Substitutions in a minibinder against a thioesterase

The target is a thioesterase from Alphaproteobacteria.

Target sequence: MTRHPPGKRADYRWFHTITTRWMDNDVFAHVNNVNYFSYFDTAVTLYEMTEQVVGLLEGPVHCVVAEVACRYHASLAFPDVVHVGIRVASIGRSSVRYEIGVFRNDEDVASAEGHFVHVFVERGAQKPVRIPDDARAKLERIAATGDLLKDQ

Starting binder sequence: GSYTLKERDGVYRVIIYDDDGEIIARFRYDVAENTGFLRFAFGRSYSDLTDDDEALVERLIRQ

The predicted pose of the binder on its target:
């Protein structure tokens, strides 16, 4: 029994679908657990690109990863389809904390959950900067209900 | 790269270094919670981890 029951699809605000690859399986016929971190990174990065939160390759501000955490509930395996749901849990001065859920195939209960922290930095100097107002507004659109702006 | 590893009460703490001895990341795994935390040094990311570093992280999670 876990002290943190798995979350549900309805808990998340934005989704991206990743298909598993045979090469992702380890010798135990399961997706290597390190790949879960890359699923988080992929979903957050794609969200930020798609919604134009930051320019990935250009512009004065970009994001760097500060922290990733993952709690594992169930294994993934090729040929599972992986649905990665994200929401914004808190927005600080220069950082944003995403909460992430990983959903296998048609399952409504998360196979894994965690968080992902990006820090907005000046591209040249790589120093933390205040999140631009337009980026903040976009992040707020996928915020968790009632928990929008916790400082980190 | 090289690394340090400590364990106490089912919590593993790893510091991963590059070839110049600079910290790439800190990894913490809590067996009871089945939860891994990966924190990168400023300006570092997944692309700075070697295959051996990733294998280390995987072994700790899988144990």
């Amino acid at each position: 029994m876990t002290r943190h029951p798995p979350g549900k699809r309805a808990d998340y605000r934005w989704f991206h679908t990743i298909t598993t690859r045979w090469m992702d399986n380890d010798v135990f016929a399961h997706v290597n657990n390190v790949n879960y971190f890359s699923y988080f990174d992929t979903a957050v990065t794609l969200y930020e690109m798609t919604e134009q939160v930051v320019g990935l390759l250009e512009g004065p501000v970009h994001c760097v990863v500060a922290e990733v955490a993952c709690r594992y509930h169930a294994s993934l395996a090729f040929p599972d389809v992986v649905h990665v749901g994200i929401r914004v849990a808190s927005i600080g001065r220069s950082s944003v904390r995403y909460e992430i859920g990983v959903f296998r195939n048609d399952e409504d209960v998360a196979s894994a959950e965690g968080h992902f922290v990006h820090v907005f930095v000046e591209r040249g100097a790589q120093k933390p900067v205040r999140i631009p107002d337009d980026a903040r507004a976009k992040l707020e659109r996928i915020a968790a209900t009632g928990d929008l702006l916790k400082d980190q | 790269g090289s690394y340090t590893l400590k364990e106490r009460d089912g919590v593993y703490r790893v510091i991963i270094y590059d070839d110049d001895g600079e910290i790439i990341a800190r990894f913490r795994y809590d067996v009871a919670e089945n939860t891994g935390f990966l924190r990168f040094a400023f300006g570092r990311s997944y692309s700075d981890l070697t295959d051996d570093d990733e294998a280390l992280v995987e072994r700790l999670i899988r144990q």

All structures are predictions, and the binding outcomes are computed from them rather than measured.

Step 1 makes the substitution N34L in binder strand 4, where N34 pairs backbone to backbone with target Y72 and also hydrogen bonds to that backbone through its side chain. Predicted affinity falls, and the starting design remains the parent sequence, the best so far on which each step builds. The variant cannot be placed reliably on the target, so blaming the missing amide is tentative.

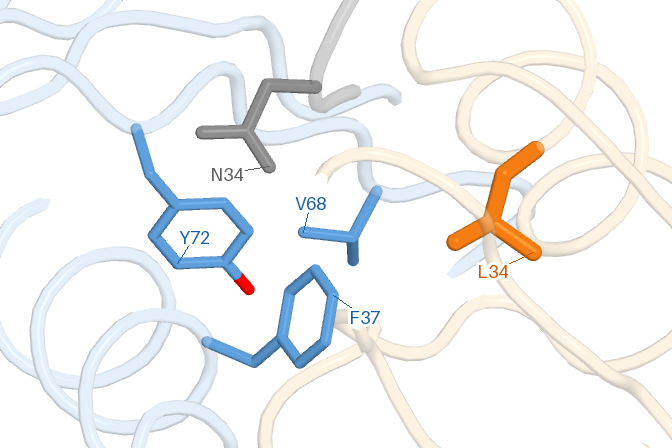
N34L is overlaid on the earlier pose near target F37, V68 and Y72, with the old side chain gray, the new one orange and target residues blue. Only one of the repeated predictions is pictured each time, with dashes for its possible hydrogen bonds; the description keeps to bonds found in a majority of the models.

Step 2 introduces R13E in binder strand 2, where R13 has no persistent contact with the target. Predicted affinity is essentially unchanged, and R13 stays. The glutamate also makes no lasting contact, which probably explains why the charge reversal is tolerated.

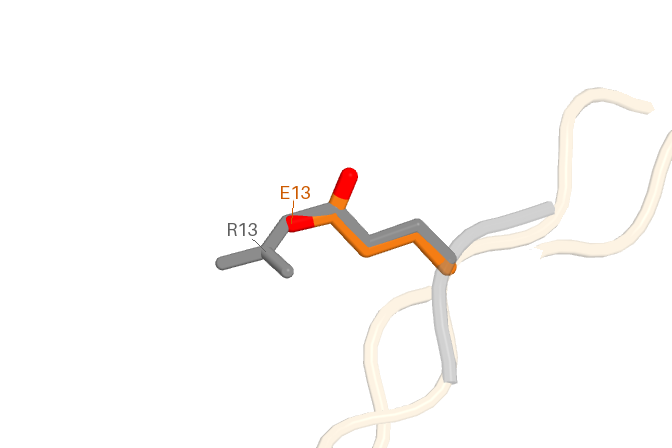
R13E is shown with no target residue near enough to draw.

Step 3 combines F37A and F40M in strand 4. Binder F37 rests against target A69 and H115, and binder F40 against target V65. The pair leaves predicted binding about the same and is not kept. Binder A37 retains only the A69 contact, while M40 still meets V65 and adds a backbone hydrogen bond to target A66. Both substitutions may be neutral, or their effects may cancel.

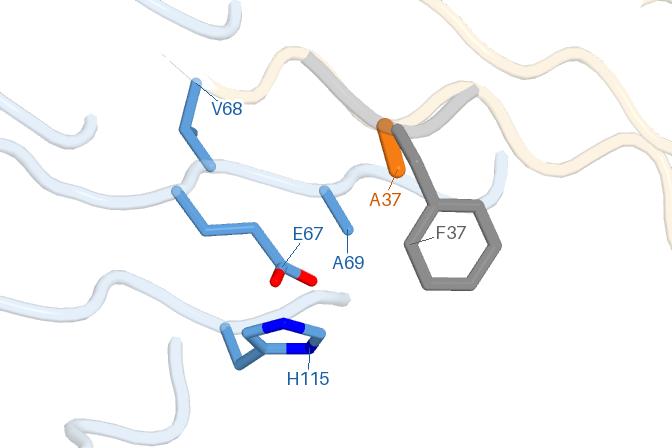
F37A is shown with target E67, V68, A69 and H115.

Step 4 places F42I in a binder loop, where F42 lies against target V121 and Q126. There is no appreciable predicted gain or loss, and F42 is retained. Isoleucine makes no consistent target contact, suggesting that the ring's packing contributes little.

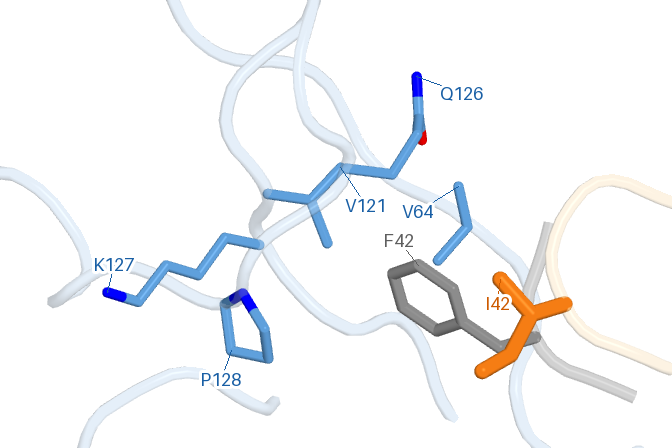
F42I is shown with target V64, V121, Q126, K127 and P128.

Step 5 makes F37T, replacing the binder ring that touches target A69 and H115. Predicted affinity rises sharply, and this variant becomes the parent sequence. T37 sits against target E67 and A69, and the neighboring binder L38 gains packing with target V68. Threonine is β-branched and favors an extended backbone, so it may help strand 4 settle against the target strand. Smaller size alone seems insufficient, since alanine brought no predicted gain, although it was tested only alongside F40M.

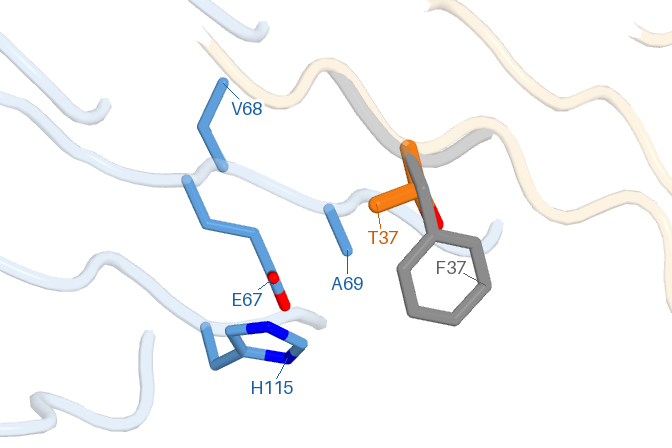
F37T is shown with target E67, V68, A69 and H115.

Step 6 pairs N34V with R62T. Binder N34 hydrogen bonds to target Y72, and R62, in the binder helix, forms a salt bridge with target D26. Together they are expected to reduce affinity, and neither is kept. V34 preserves the backbone pairing and touches Y72 but lacks the side-chain bond, while T62 trades the salt bridge for contact with target N32. Binder E58 also loses hydrogen bonds to target N33 and V34, and binder Y46 loses contact with target D41. The lost polar interactions are a plausible cause, but the two substitutions cannot be separated.

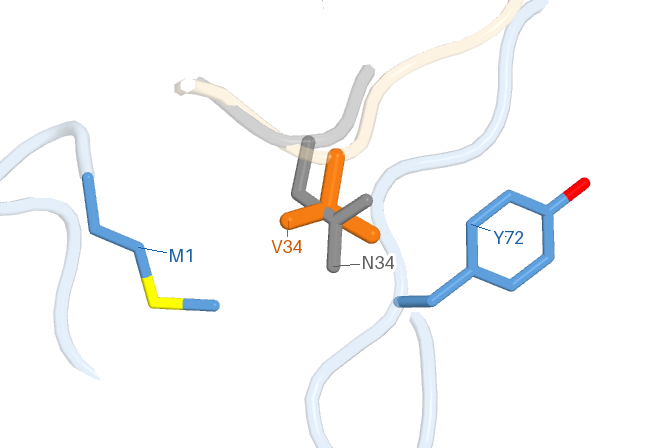
N34V is shown with target M1 and Y72.

Step 7 tests N34G, removing the binder side chain that bonds to the backbone of target Y72. The result is a large predicted loss, so N34 stays. Backbone pairing with Y72 survives, but binder E33 loses its salt bridge and backbone hydrogen bond to target R71, and binder F42 parts from target P128. Besides lacking the amide, glycine is flexible and may loosen the start of the strand and the adjoining loop.

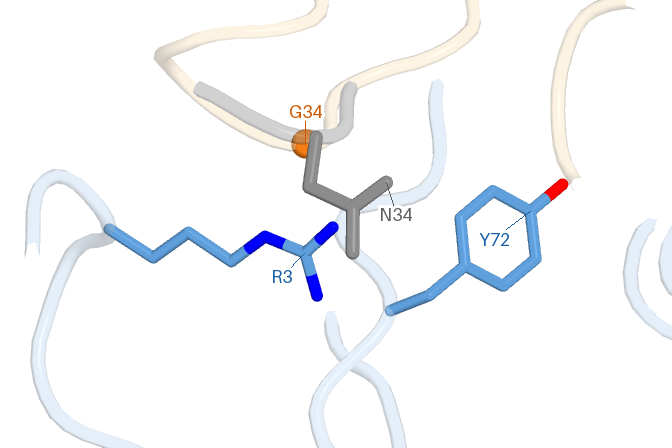
N34G is shown with target R3 and Y72.

Step 8 makes R39M in strand 4, where the arginine lies along target E67 and forms a salt bridge with it. Predicted affinity holds steady, and the parent sequence stands. Methionine keeps the packing without the charge, which suggests that this salt bridge is dispensable.

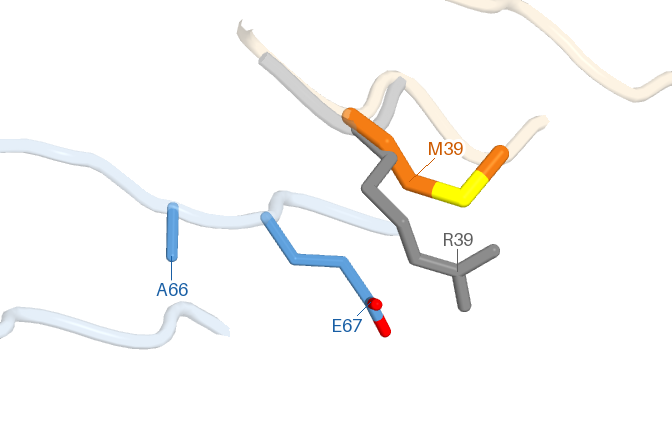
R39M is shown with target A66 and E67.

Step 9 introduces T37Y, replacing the threonine that contacts target E67 and A69. This is predicted to weaken binding greatly and is dropped. Tyrosine touches only A69, and binder L38 loses its packing with target V68. This mirrors step 5 and supports the inference that an aromatic ring here hinders a close fit between the strands.

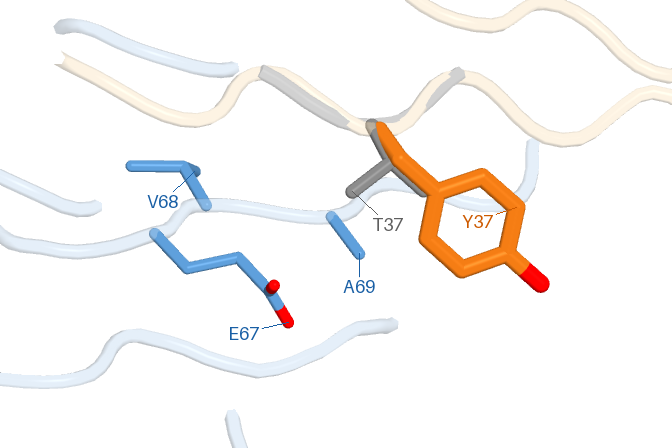
T37Y is shown with target E67, V68 and A69.

Step 10 combines R39L and F42P. Binder R39 pairs with target E67, while F42 in this parent sequence touches target V121, Q126 and P128. Predicted affinity falls steeply, and both are discarded. L39 contacts E67 without a salt bridge, and P42 has no stable target contact. Similar contact losses were tolerated in steps 4 and 8, so proline's constraint on the loop is a plausible cause, though a role for leucine cannot be excluded.

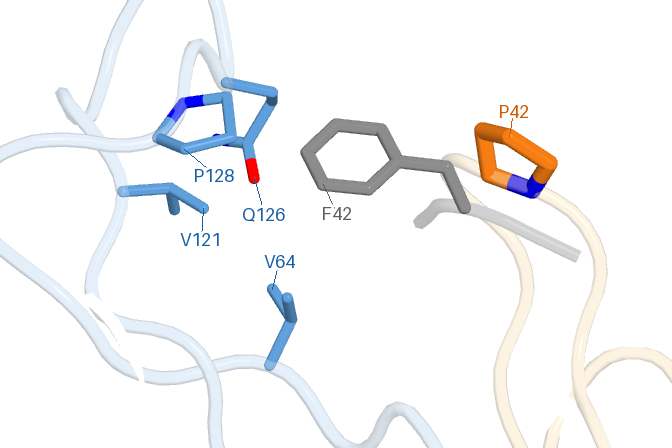
F42P is shown with target V64, V121, Q126 and P128.

Step 11 makes F42M, again replacing the ring beside target V121, Q126 and P128. Predicted binding is comparable, and F42 remains. Methionine only grazes target V64, Q126 and P128, a further sign that close packing at this loop position matters little.

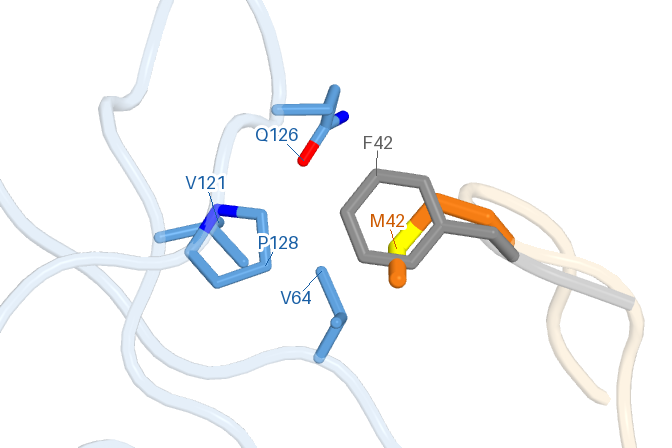
F42M is shown with target V64, V121, Q126 and P128.

Step 12 joins G36A in strand 4 with Y46F in the following loop. Binder G36 pairs with the backbone of target C70, and Y46 contacts target F37, D41 and V68. A large predicted gain follows, and both substitutions enter the parent sequence. A36 keeps the backbone pairing, and F46 adds target V65 and F116 to the tyrosine's contacts, while binder F27 loses touch with target F37. Removing the hydroxyl may suit this mostly nonpolar patch, and alanine may steady the strand, but neither is tested alone.

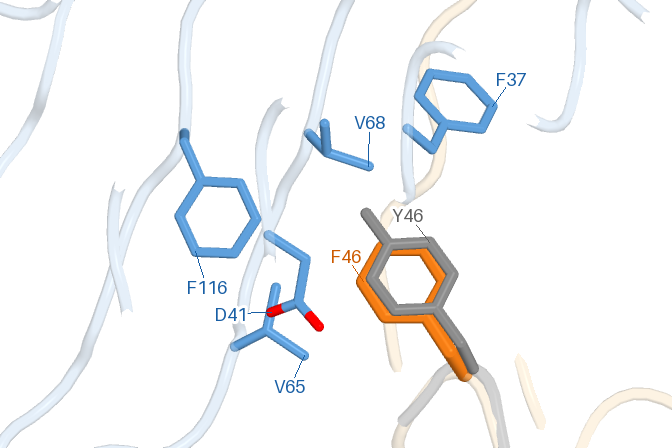
Y46F is shown with target F37, D41, V65, V68 and F116.

Step 13 introduces L38R in strand 4, where leucine meets target V68 through both side-chain packing and a backbone hydrogen bond. The substitution is expected to reduce affinity and is not adopted. Arginine keeps the backbone bond but leans on target F37 instead of V68. Placing a charge among these hydrophobic residues is probably unfavorable.

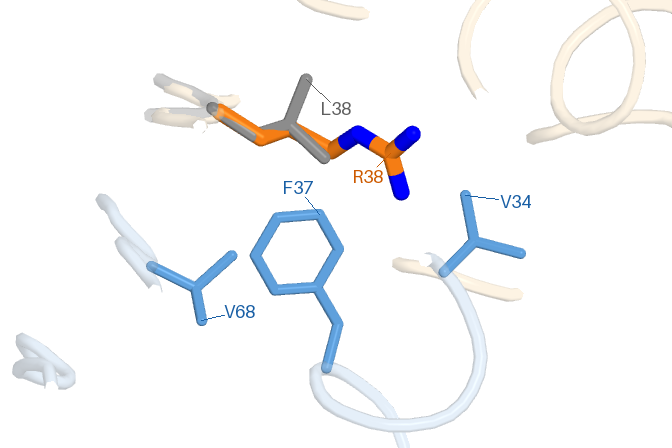
L38R is shown with target V34, F37 and V68.

Step 14 makes E33W in the loop before strand 4, where glutamate has a salt bridge and a backbone hydrogen bond with target R71. Predicted affinity scarcely moves, and E33 stays. Tryptophan preserves the backbone bond and lies against target M1, T2, R3 and R71. Packing against a possibly mobile chain end may do no more than offset the lost salt bridge.

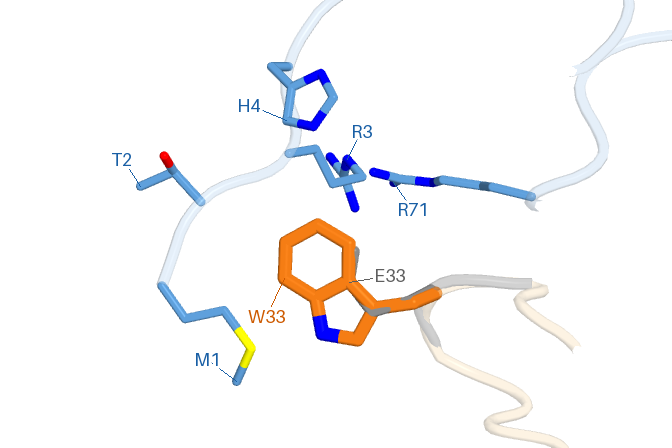
E33W is shown with target M1, T2, R3, H4 and R71.

Step 15 places V57M in the binder helix, where valine touches target V34. It is predicted to strengthen binding and is carried into the parent sequence. Methionine has the same partner, so the contacts alone do not explain the result, although a longer, flexible side chain may fit V34 more closely.

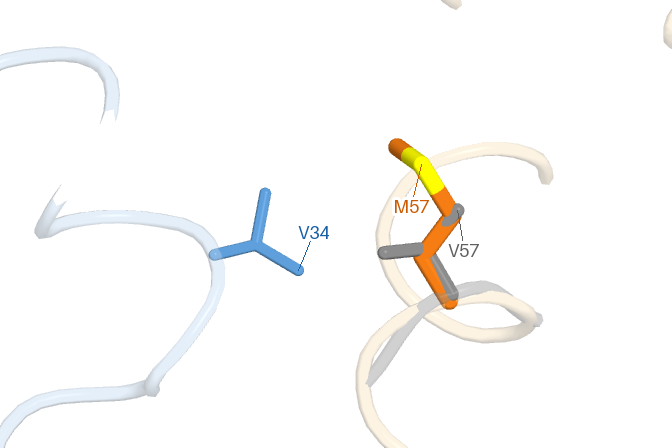
V57M is shown with target V34.

Step 16 combines I15T in strand 2 with T35L in strand 4. Binder I15 has no regular target contact, and T35 rests on target R71. The predicted effect is neutral, and neither is retained. T15 remains out of contact and L35 still meets R71. Binder N34 loses its side-chain bond to target Y72, so that bond alone may not account for the preference for asparagine.

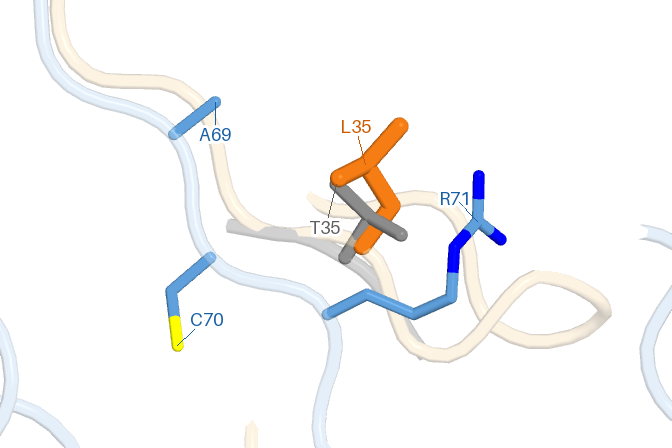
T35L is shown with target A69, C70 and R71.

Step 17 makes I61H in the helix, where isoleucine sits against target N33 and Y72. Predicted affinity falls, and I61 is kept. Histidine retains both contacts and hydrogen bonds to N33, while binder E58 loses its bond to the N33 side chain and binder A36 gains contact with Y72. One hydrogen bond may simply replace another, leaving a polar ring where an aliphatic group fits better.

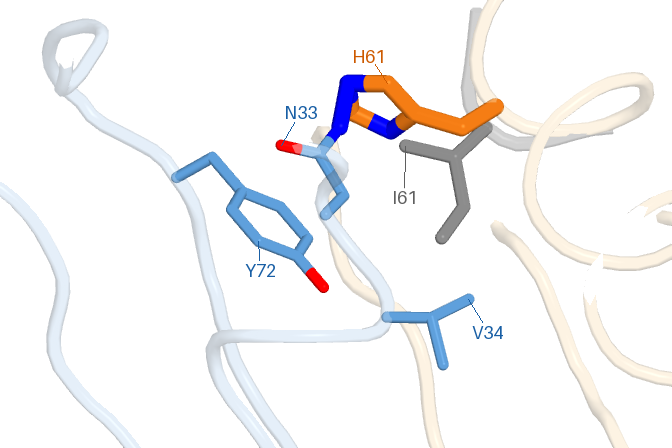
I61H is shown with target N33, V34 and Y72.

The best design is the parent sequence from step 15, which carries G36A, F37T, Y46F and V57M. Its interface is modelled with confidence, and its predicted affinity is far above that of the start.

Final binder sequence: GSYTLKERDGVYRVIIYDDDGEIIARFRYDVAENTATLRFAFGRSFSDLTDDDEALMERLIRQ

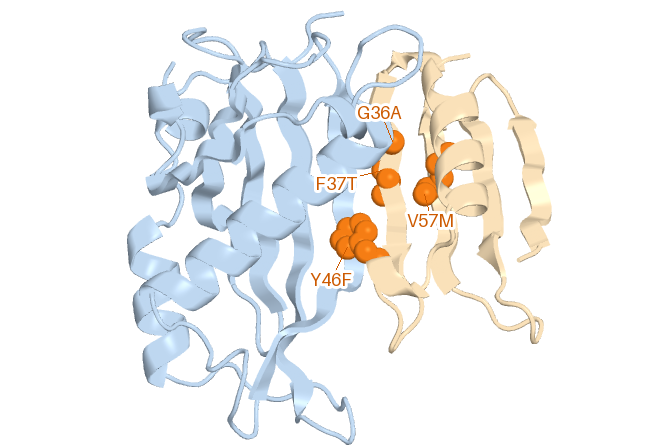
The final complex is shown with the target pale blue, the binder pale orange and the side chains that differ from the start as orange spheres.

For this target, the predictions favor a binder strand whose positions 34, 36, 38 and 40 pair with the backbones of target Y72, C70, V68 and A66, respectively. Along it they prefer asparagine at 34, compact β-branched threonine at 37, and hydrophobic leucine at 38 against target F37 and V68. Alanine at 36 and phenylalanine at 46 are favored as a pair, with the ring reaching target V65 and F116. On the binder helix, they favor nonpolar methionine at 57 against target V34 and isoleucine at 61 against target N33 and Y72. The polar contacts of binder E58 and R62 may also be worth preserving, though neither is isolated.

Binder positions 13, 15, 33, 35, 39 and 42 each tolerate at least one replacement with little predicted effect, so an added contact or a salt bridge does not always matter. The predictions disfavor leucine or glycine at 34, aromatic rings at 37, arginine at 38 and histidine at 61, as well as N34V combined with R62T and R39L combined with F42P.